# Fitting a minibinder to a DUF1801 protein

A tyrosine in a loop is the landmark of this site on a DUF1801 domain-containing protein from Micrococcales. Nearby, a methionine and two phenylalanines offer a nonpolar surface to a 65-residue helical minibinder. All structures and binding effects described here are computed predictions, not laboratory measurements.

Target sequence: MPGGRVRVPRRAPGPPRRGRRPSDPAARIRTRSRAVGGTIVGVGTIGDYLAGLEADQRAALQHVVDVAARLAPEAEEGTSYGMPALRLDGRPLVGVTAAAKHLSLFPFSPAVVEAVAPDLDGFSLSKGTIRFTVERQVPDAVLERVVALRLAELRA

Starting binder: MLSEEEIKKIMEETIEDAIKRNGLPKSKEIIEILLKAKEKMLEKFKGEKDAFKVSLVFDNYLDNL

A model of the two together, with the target as the first chain:
């Protein structure tokens, strides 16, 4: 069945389900993904990774993922360079991890980090990494700019 | 350009070789050893894009030690 359909290859060719059953673990996972409001977030690599984190770390990284999914709703969860990442047409858009003493945002672009660095005074930066904490998160305006700049690179 | 798999393999081999040469040191010592191994390995790259990708996976590994 994998590639047999003309329009979209589907693993589940049936129509949309008529309703949701809250006690079904699969339905709860799919519902959580839809509640995030983007593409399928919370099912797959990023969702599995976030589920293993402490609640405050999970919420902080989920927010990063939610902003990115809002700006690029066609992006898909995956792995890039061993990091949980949203991907666009097979290319990494943004990635996230939690370490012992900080959280990380990966734009996969040294030019993007360089462009937003003036707005990130007090944050620890590498060429491909923006580090933050639950206590001091990346301001939403900067986070949106990171994603927009990376999207522009991918769409060029 | 190197694939993502090749980038990860380069990092893993560099780390493994550094540990074999130096033993299994304490946490602070291993970071310094791996940073030196990273910089020596990066000297072999001529392309900026591949060097960035290797550095990215190295930095993420070091951040998680």
């Amino acid at each position: 069945m994998p590639g047999g359909r003309v329009r979209v290859p589907r693993r589940a060719p049936g129509p949309p389900r008529r309703g949701r059953r809250p006690s079904d673990p699969a339905a709860r996972i799919r519902t959580r993904s839809r509640a995030v409001g983007g593409t399928i977030v919370g099912v797959g690599t990023i969702g599995d990774y976030l589920a293993g984190l402490e609640a405050d770390q999970r919420a902080a990284l989920q927010h990063v993922v939610d902003v990115a999914a809002r700006l690029a709703p066609e992006a898909e969860e995956g792995t890039s360079y061993g990091m949980p990442a949203l991907r666009l047409d097979g290319r990494p858009l943004v990635g996230v991890t939690a370490a012992a003493k900080h959280l990380s945002l990966f734009p996969f672009s040294p030019a993007v980090v360089e462009a937003v660095a003036p707005d990130l005074d007090g944050f620890s930066l590498s060429k491909g990494t923006i580090r933050f904490t639950v206590e001091r998160q990346v301001p939403d305006a900067v986070l949106e700019r990171v994603v927009a700049l990376r999207l522009a690179e991918l769409r060029a | 350009m190197l694939s993502e798999e090749e980038i990860k393999k380069i990092m893993e081999e560099t780390i493994e070789d550094a540990i074999k040469r130096n033993g299994l040191p304490k946490s602070k010592e291993i970071i310094e050893i791996l940073l030196k191994a990273k910089e020596k390995m990066l000297e072999k790259f001529k392309g900026e894009k591949d060097a960035f990708k290797v550095s990215l996976v190295f930095d993420n590994y070091l951040d998680n030690l």

Initially, the binder's third helix lays F52, L56 and N60 across target M83, F106 and F108, while its D63 pairs with target R131. Binder E4, I7, K53 and V57 surround the target's tyrosine, Y81. Each candidate is built from and compared with the parent, the best design so far.

## I7L, K53W and V57W

Are I7L, K53W and V57W together an upgrade? No, they are a predicted sideways move, and the parent stays. All three positions still touch target Y81. In a shifted pose, the tryptophans also reach target F108 and G82, without evident benefit.

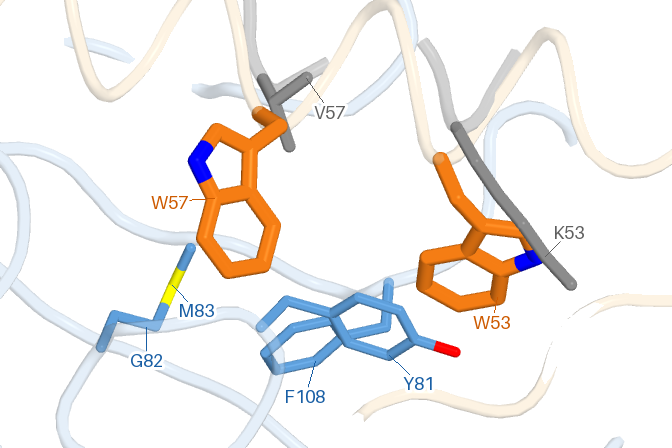
V57W and K53W beside Y81, G82 and F108, with old side chains gray, new ones orange and target residues blue. The close-ups each come from a single predicted structure, whose polar contacts are dashed; only those that persist from model to model count as bonds in the text.

## N64Q

How does binding shift, if at all, with N64Q? The prediction shifts downward. Binder N64 only grazes target A98 and A99, yet the slightly longer glutamine leaves the binder without a reliable placement. These contacts do not explain the loss.

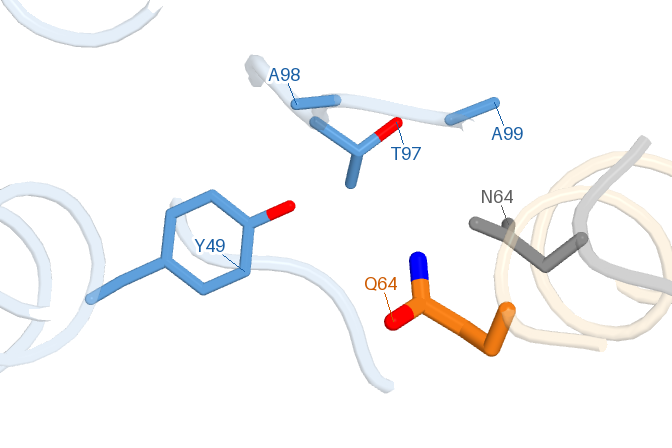
N64Q near target T97, A98 and A99.

## K8Y, F52Y and L56P

Do K8Y, F52Y and L56P make the association more or less stable? Far less stable, by prediction, with no dependable pose. Binder K8 is peripheral, whereas F52 and L56 cover target F108. Proline may disrupt the third helix, though its effect is not isolated.

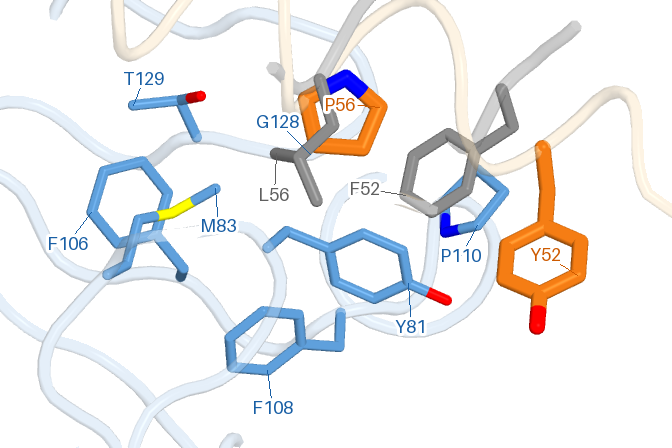
F52Y and L56P overlaid on the parent's pose, near target M83, F106 and F108.

## F52V, L56F and D63K

How sticky is the binder with F52V, L56F and D63K? It is predicted to be far less sticky, and its placement becomes uncertain. Two side chains that fit against target F108 change size, and a positive charge replaces the partner of target R131. Any of these could hurt.

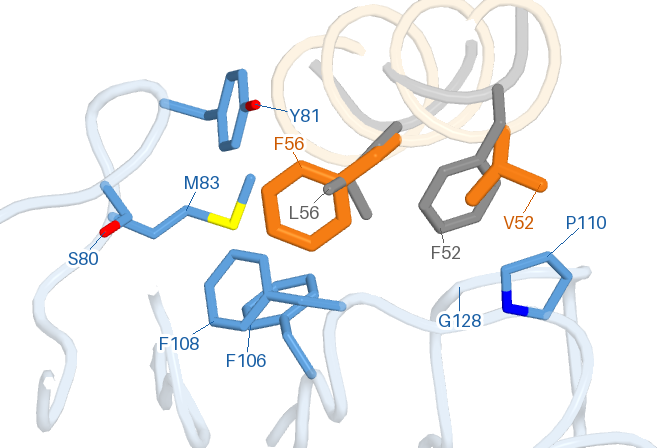
L56F and F52V overlaid on the parent's pose, near target F106, F108 and P110.

## E4R

Is E4R better or worse at binding than the parent? Far worse, in the model, with no convincing pose. Binder E4, in the first helix, touches target S80 and hydrogen-bonds to the backbone of Y81. Arginine probably cannot replace that hydrogen-bond acceptor.

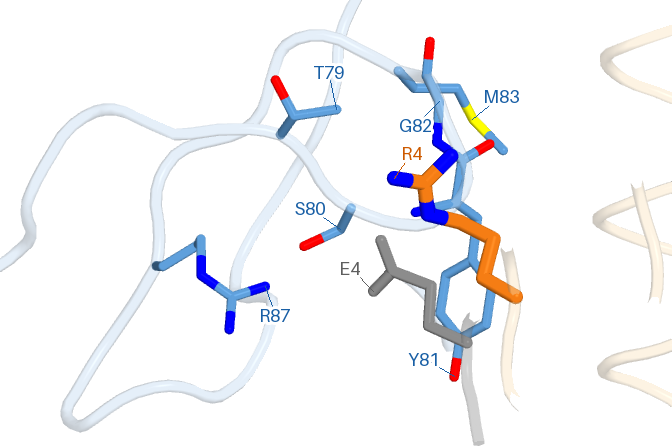
E4R overlaid on the parent's pose, near target S80, Y81 and R87.

## K53R

What is the binding outcome of K53R? A predicted improvement, so this candidate becomes the parent. Lysine simply rests against target Y81, whereas arginine keeps that contact and adds a hydrogen bond, a plausible source of the gain.

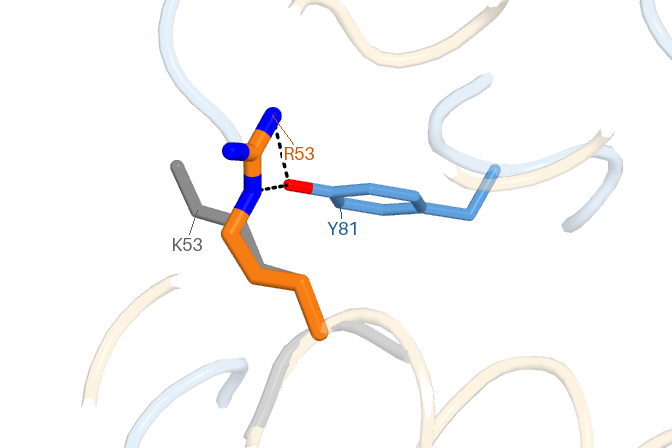
K53R beside target Y81, with the old binder overlaid on the new pose.

## D63L

Is D63L an upgrade? No, it is a large predicted downgrade, without a trustworthy pose. Binder D63 lies against target H102 and forms a salt bridge with R131. Leucine is similar in size but uncharged, which suggests that the pairing matters.

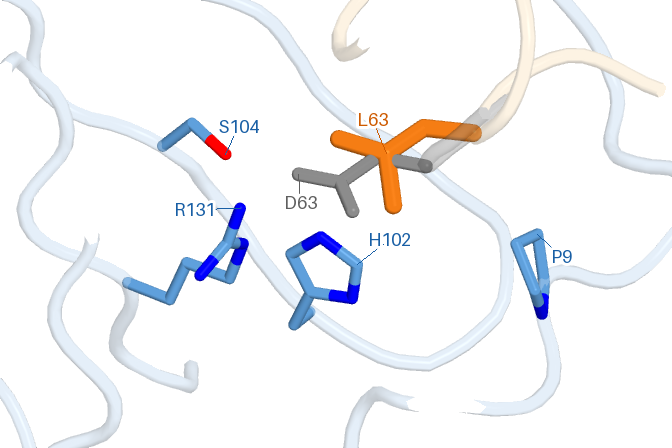
D63L near target H102 and R131.

## E4S

Does binding shift with E4S? It is expected to fall sharply, and no clear pose emerges. In this parent, binder E4 engages both the backbone of target Y81 and the charge of R87. Serine is neutral and probably too short to substitute.

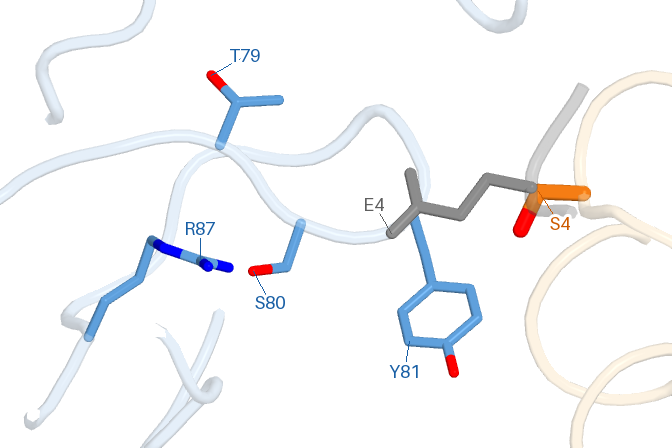
E4S near target S80, Y81 and R87.

## E4D, I15V and F52K

What do E4D, I15V and F52K do to the association? The modelled complex becomes far less stable, its geometry unresolved. Side chains facing target Y81 and I29 shorten, while lysine replaces the ring lying against target F108 and P110. Burying that charge could be costly, but the causes cannot be separated.

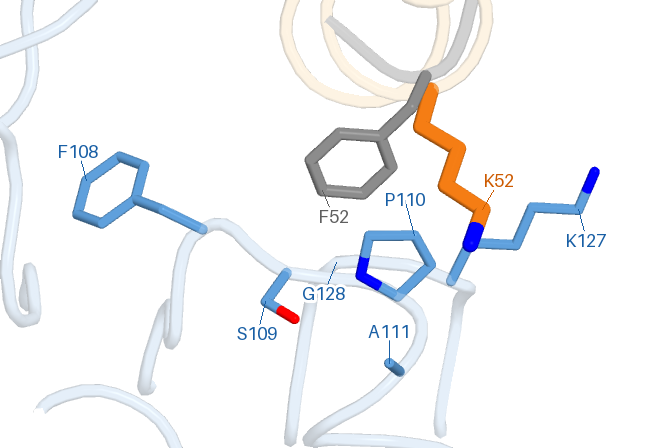
F52K overlaid on the parent's pose, near target F108, P110 and K127.

## Y61W

Does Y61W make the binder more or less sticky? Much less sticky, by prediction. Binder Y61 nestles against target I29 and R32, while the bulkier tryptophan only brushes I29. The pose moves, and although binder D59 gains a salt bridge to target R131, binder E4 loses its hydrogen bond to target Y81.

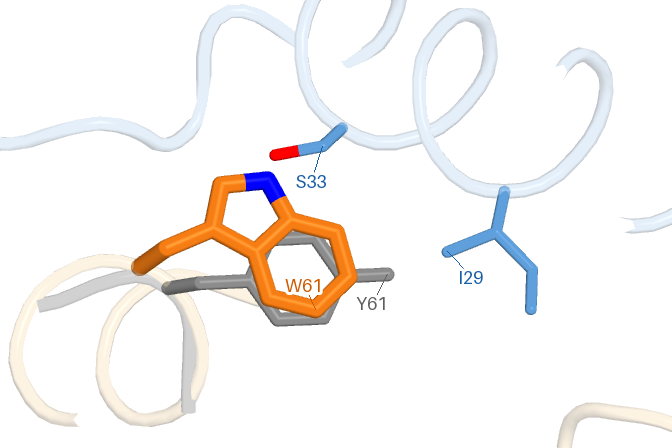
Y61W near target I29 and S33, with the old binder overlaid on the new pose.

## F52R, N60M and Y61N

Does the candidate with F52R, N60M and Y61N bind better or worse? Worse, in the model. Binder M60 reaches target F106 and F108 in a shifted pose, but binder R52 finds no lasting partner, N61 leaves target I29 and R32, and binder R53 releases target Y81. These losses apparently outweigh the new packing.

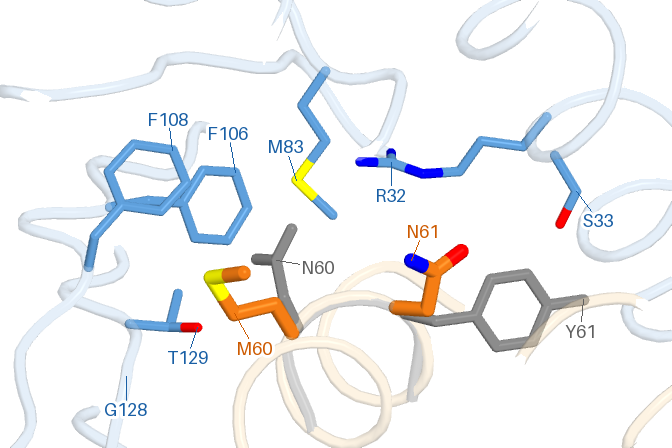
N60M and Y61N near target R32, M83 and F106, with the old binder overlaid on the new pose.

## V57I

What is the outcome of V57I? A reduction in predicted binding. Both side chains touch target Y81, but the binder adopts a different pose, suggesting little room for the extra carbon.

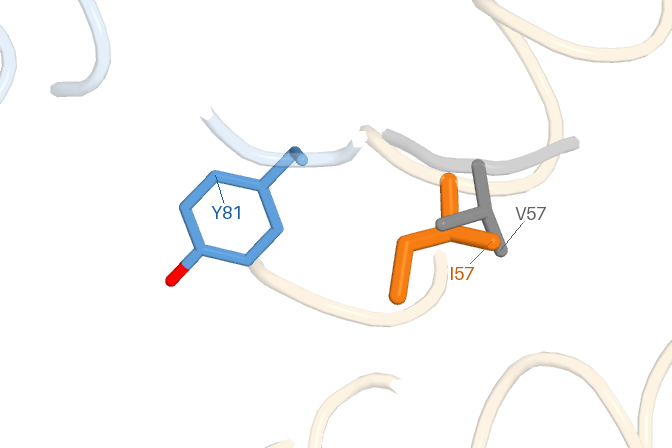
V57I beside target Y81, with the old binder overlaid on the new pose.

## N64W

Is N64W an upgrade? No, it is a steep computed downgrade, with no reliable placement. Binder N64 skims target R32, A98 and A99, and a large indole ring may not fit along this edge.

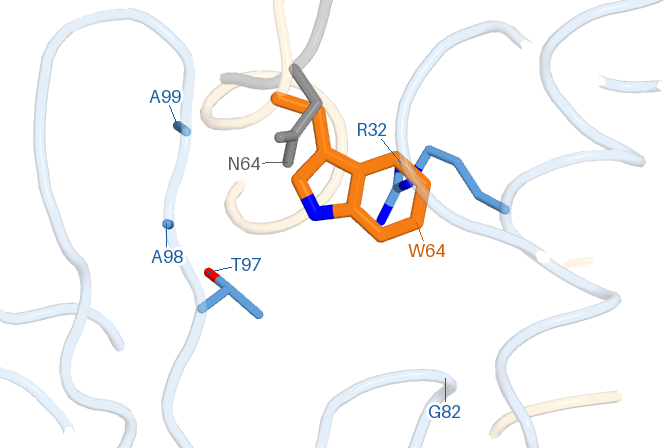
N64W overlaid on the parent's pose, near target R32, A98 and A99.

## E12K, I15F and R53K

Which way does binding move with E12K, I15F and R53K? Downward, by prediction. Binder positions 12 and 15 disengage from target S33 and I29, and position 53 loses its hydrogen bond to target Y81. The shifted pose brings new hydrogen bonds elsewhere but separates binder D63 from target R131, which may contribute.

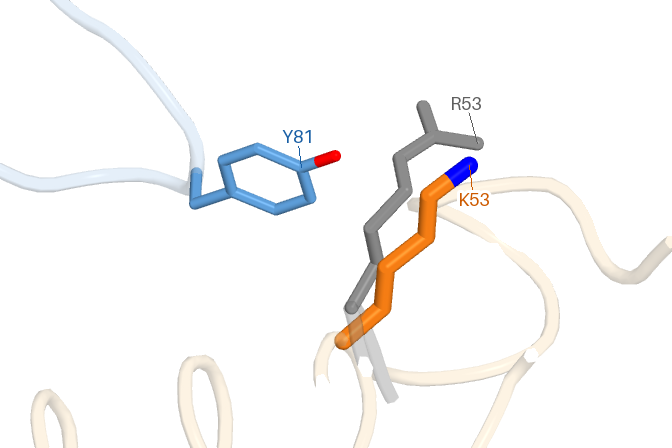
R53K beside target Y81.

## E12Q, L56Q and D63Y

How stable is the association with E12Q, L56Q and D63Y? Far less stable in the model, with no settled pose. Binder E12 makes little contact, so the likelier causes are a polar glutamine facing target M83, F106 and F108, and removal of the acid that pairs with target R131.

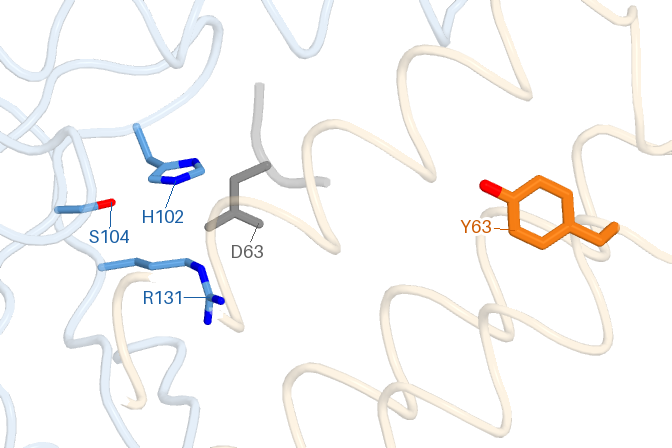
D63Y overlaid on the parent's pose, near target H102 and R131.

## A51P

Does A51P make the binder more or less sticky? Far stickier, by prediction, and this becomes the parent. Neither residue holds a contact with the target, but proline may steady the start of the third helix. As the pose shifts, binder R21 reaches target S124 and hydrogen-bonds to S126, despite approaching the positive R131. Binder E4 and R53 lose their hydrogen bonds to target Y81, so contacts explain the gain only partly.

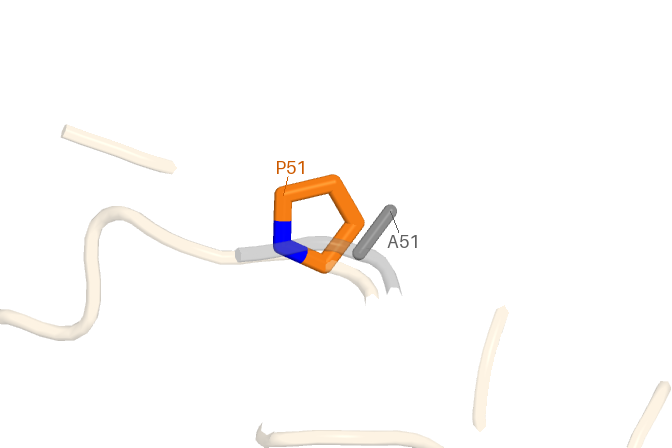
A51P, with no target residue close enough to draw.

## N60H

Is N60H better or worse than the parent? Its predicted binding is worse. Asparagine touches target M83, and histidine adds T97 and F106. However, the pose shifts and binder R21 leaves target S124 and S126, perhaps costing more than the ring gains.

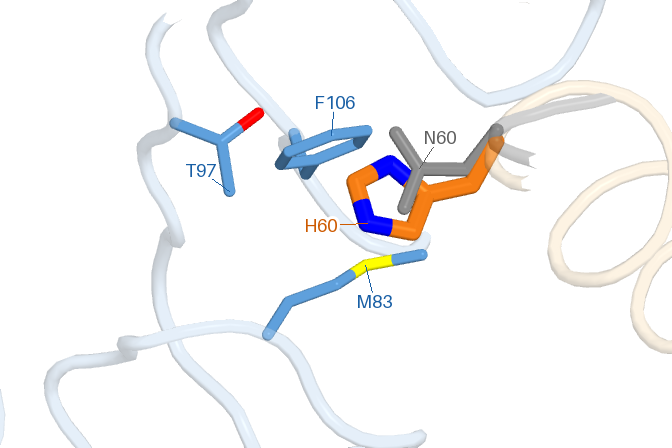
N60H near target M83, T97 and F106.

## K40E, R53K and N64Q

What comes of K40E, R53K and N64Q? No meaningful shift in computed binding, so the parent stays. Binder position 40 has no steady partner, and K53 still touches target Y81. Binder Q64 hydrogen-bonds to the backbone of target A98 and meets A99, so its earlier penalty may depend on context.

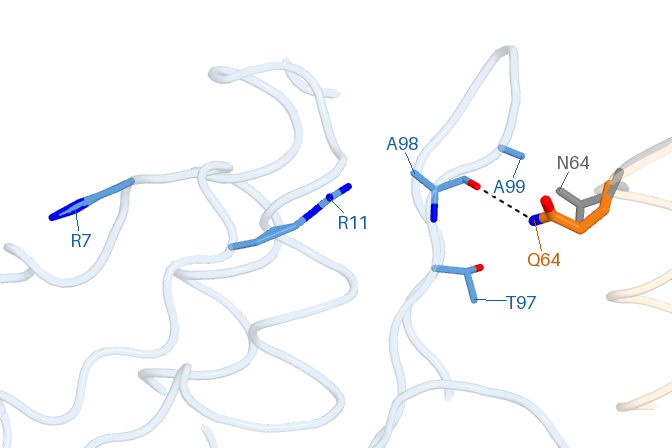
N64Q beside target T97, A98 and A99.

## A18F, R53K and N60H

Are A18F, R53K and N60H an upgrade? Yes, a predicted upgrade, and all three are kept. Binder H60 again spans target M83, T97 and F106, binder K53 stays on target Y81, and binder R21 leaves target S124 and S126. Since N60H alone fares worse, its companions presumably matter. Binder F18 has no lasting target contact and might adjust internal packing, but no candidate isolates it.

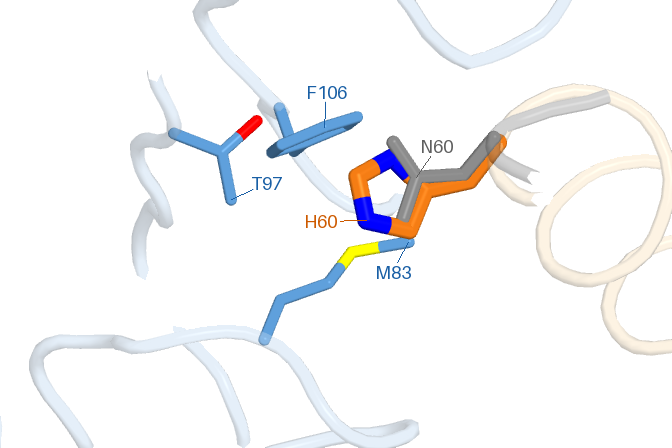
N60H beside target M83, T97 and F106.

## What this target wants

This last candidate is the best overall, with a confidently modelled interface and far better predicted binding than the start. It carries A18F, A51P and N60H, with lysine restored at position 53.

Final binder: MLSEEEIKKIMEETIEDFIKRNGLPKSKEIIEILLKAKEKMLEKFKGEKDPFKVSLVFDHYLDNL

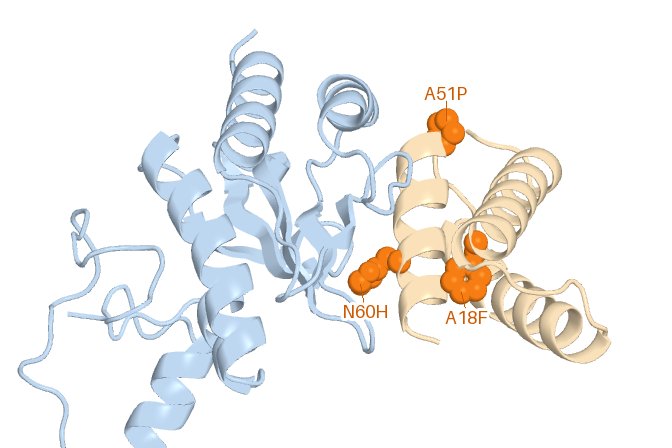
The final complex, with the target pale blue, the binder pale orange and side chains that differ from the start as orange spheres.

The predictions favor an interface carried by the binder's third helix. It places phenylalanine at 52 against target F108 and P110, and leucine at 56 against target M83, F106 and F108, although both positions are varied only alongside others. Target Y81 suits a compact valine at binder position 57 and, depending on context, lysine or arginine at 53. Binder aspartates at 59 and 63 pair with target R131.

The predictions also favor binder proline at 51, and histidine at 60 only with its accompanying changes. They disfavor removing the acid at 63, placing tryptophan at 61 or 64, and combinations that put charge at 52 or proline or glutamine at 56. Binder E4 is sensitive in the earlier poses and seems worth retaining, even though it is not among the final contacts.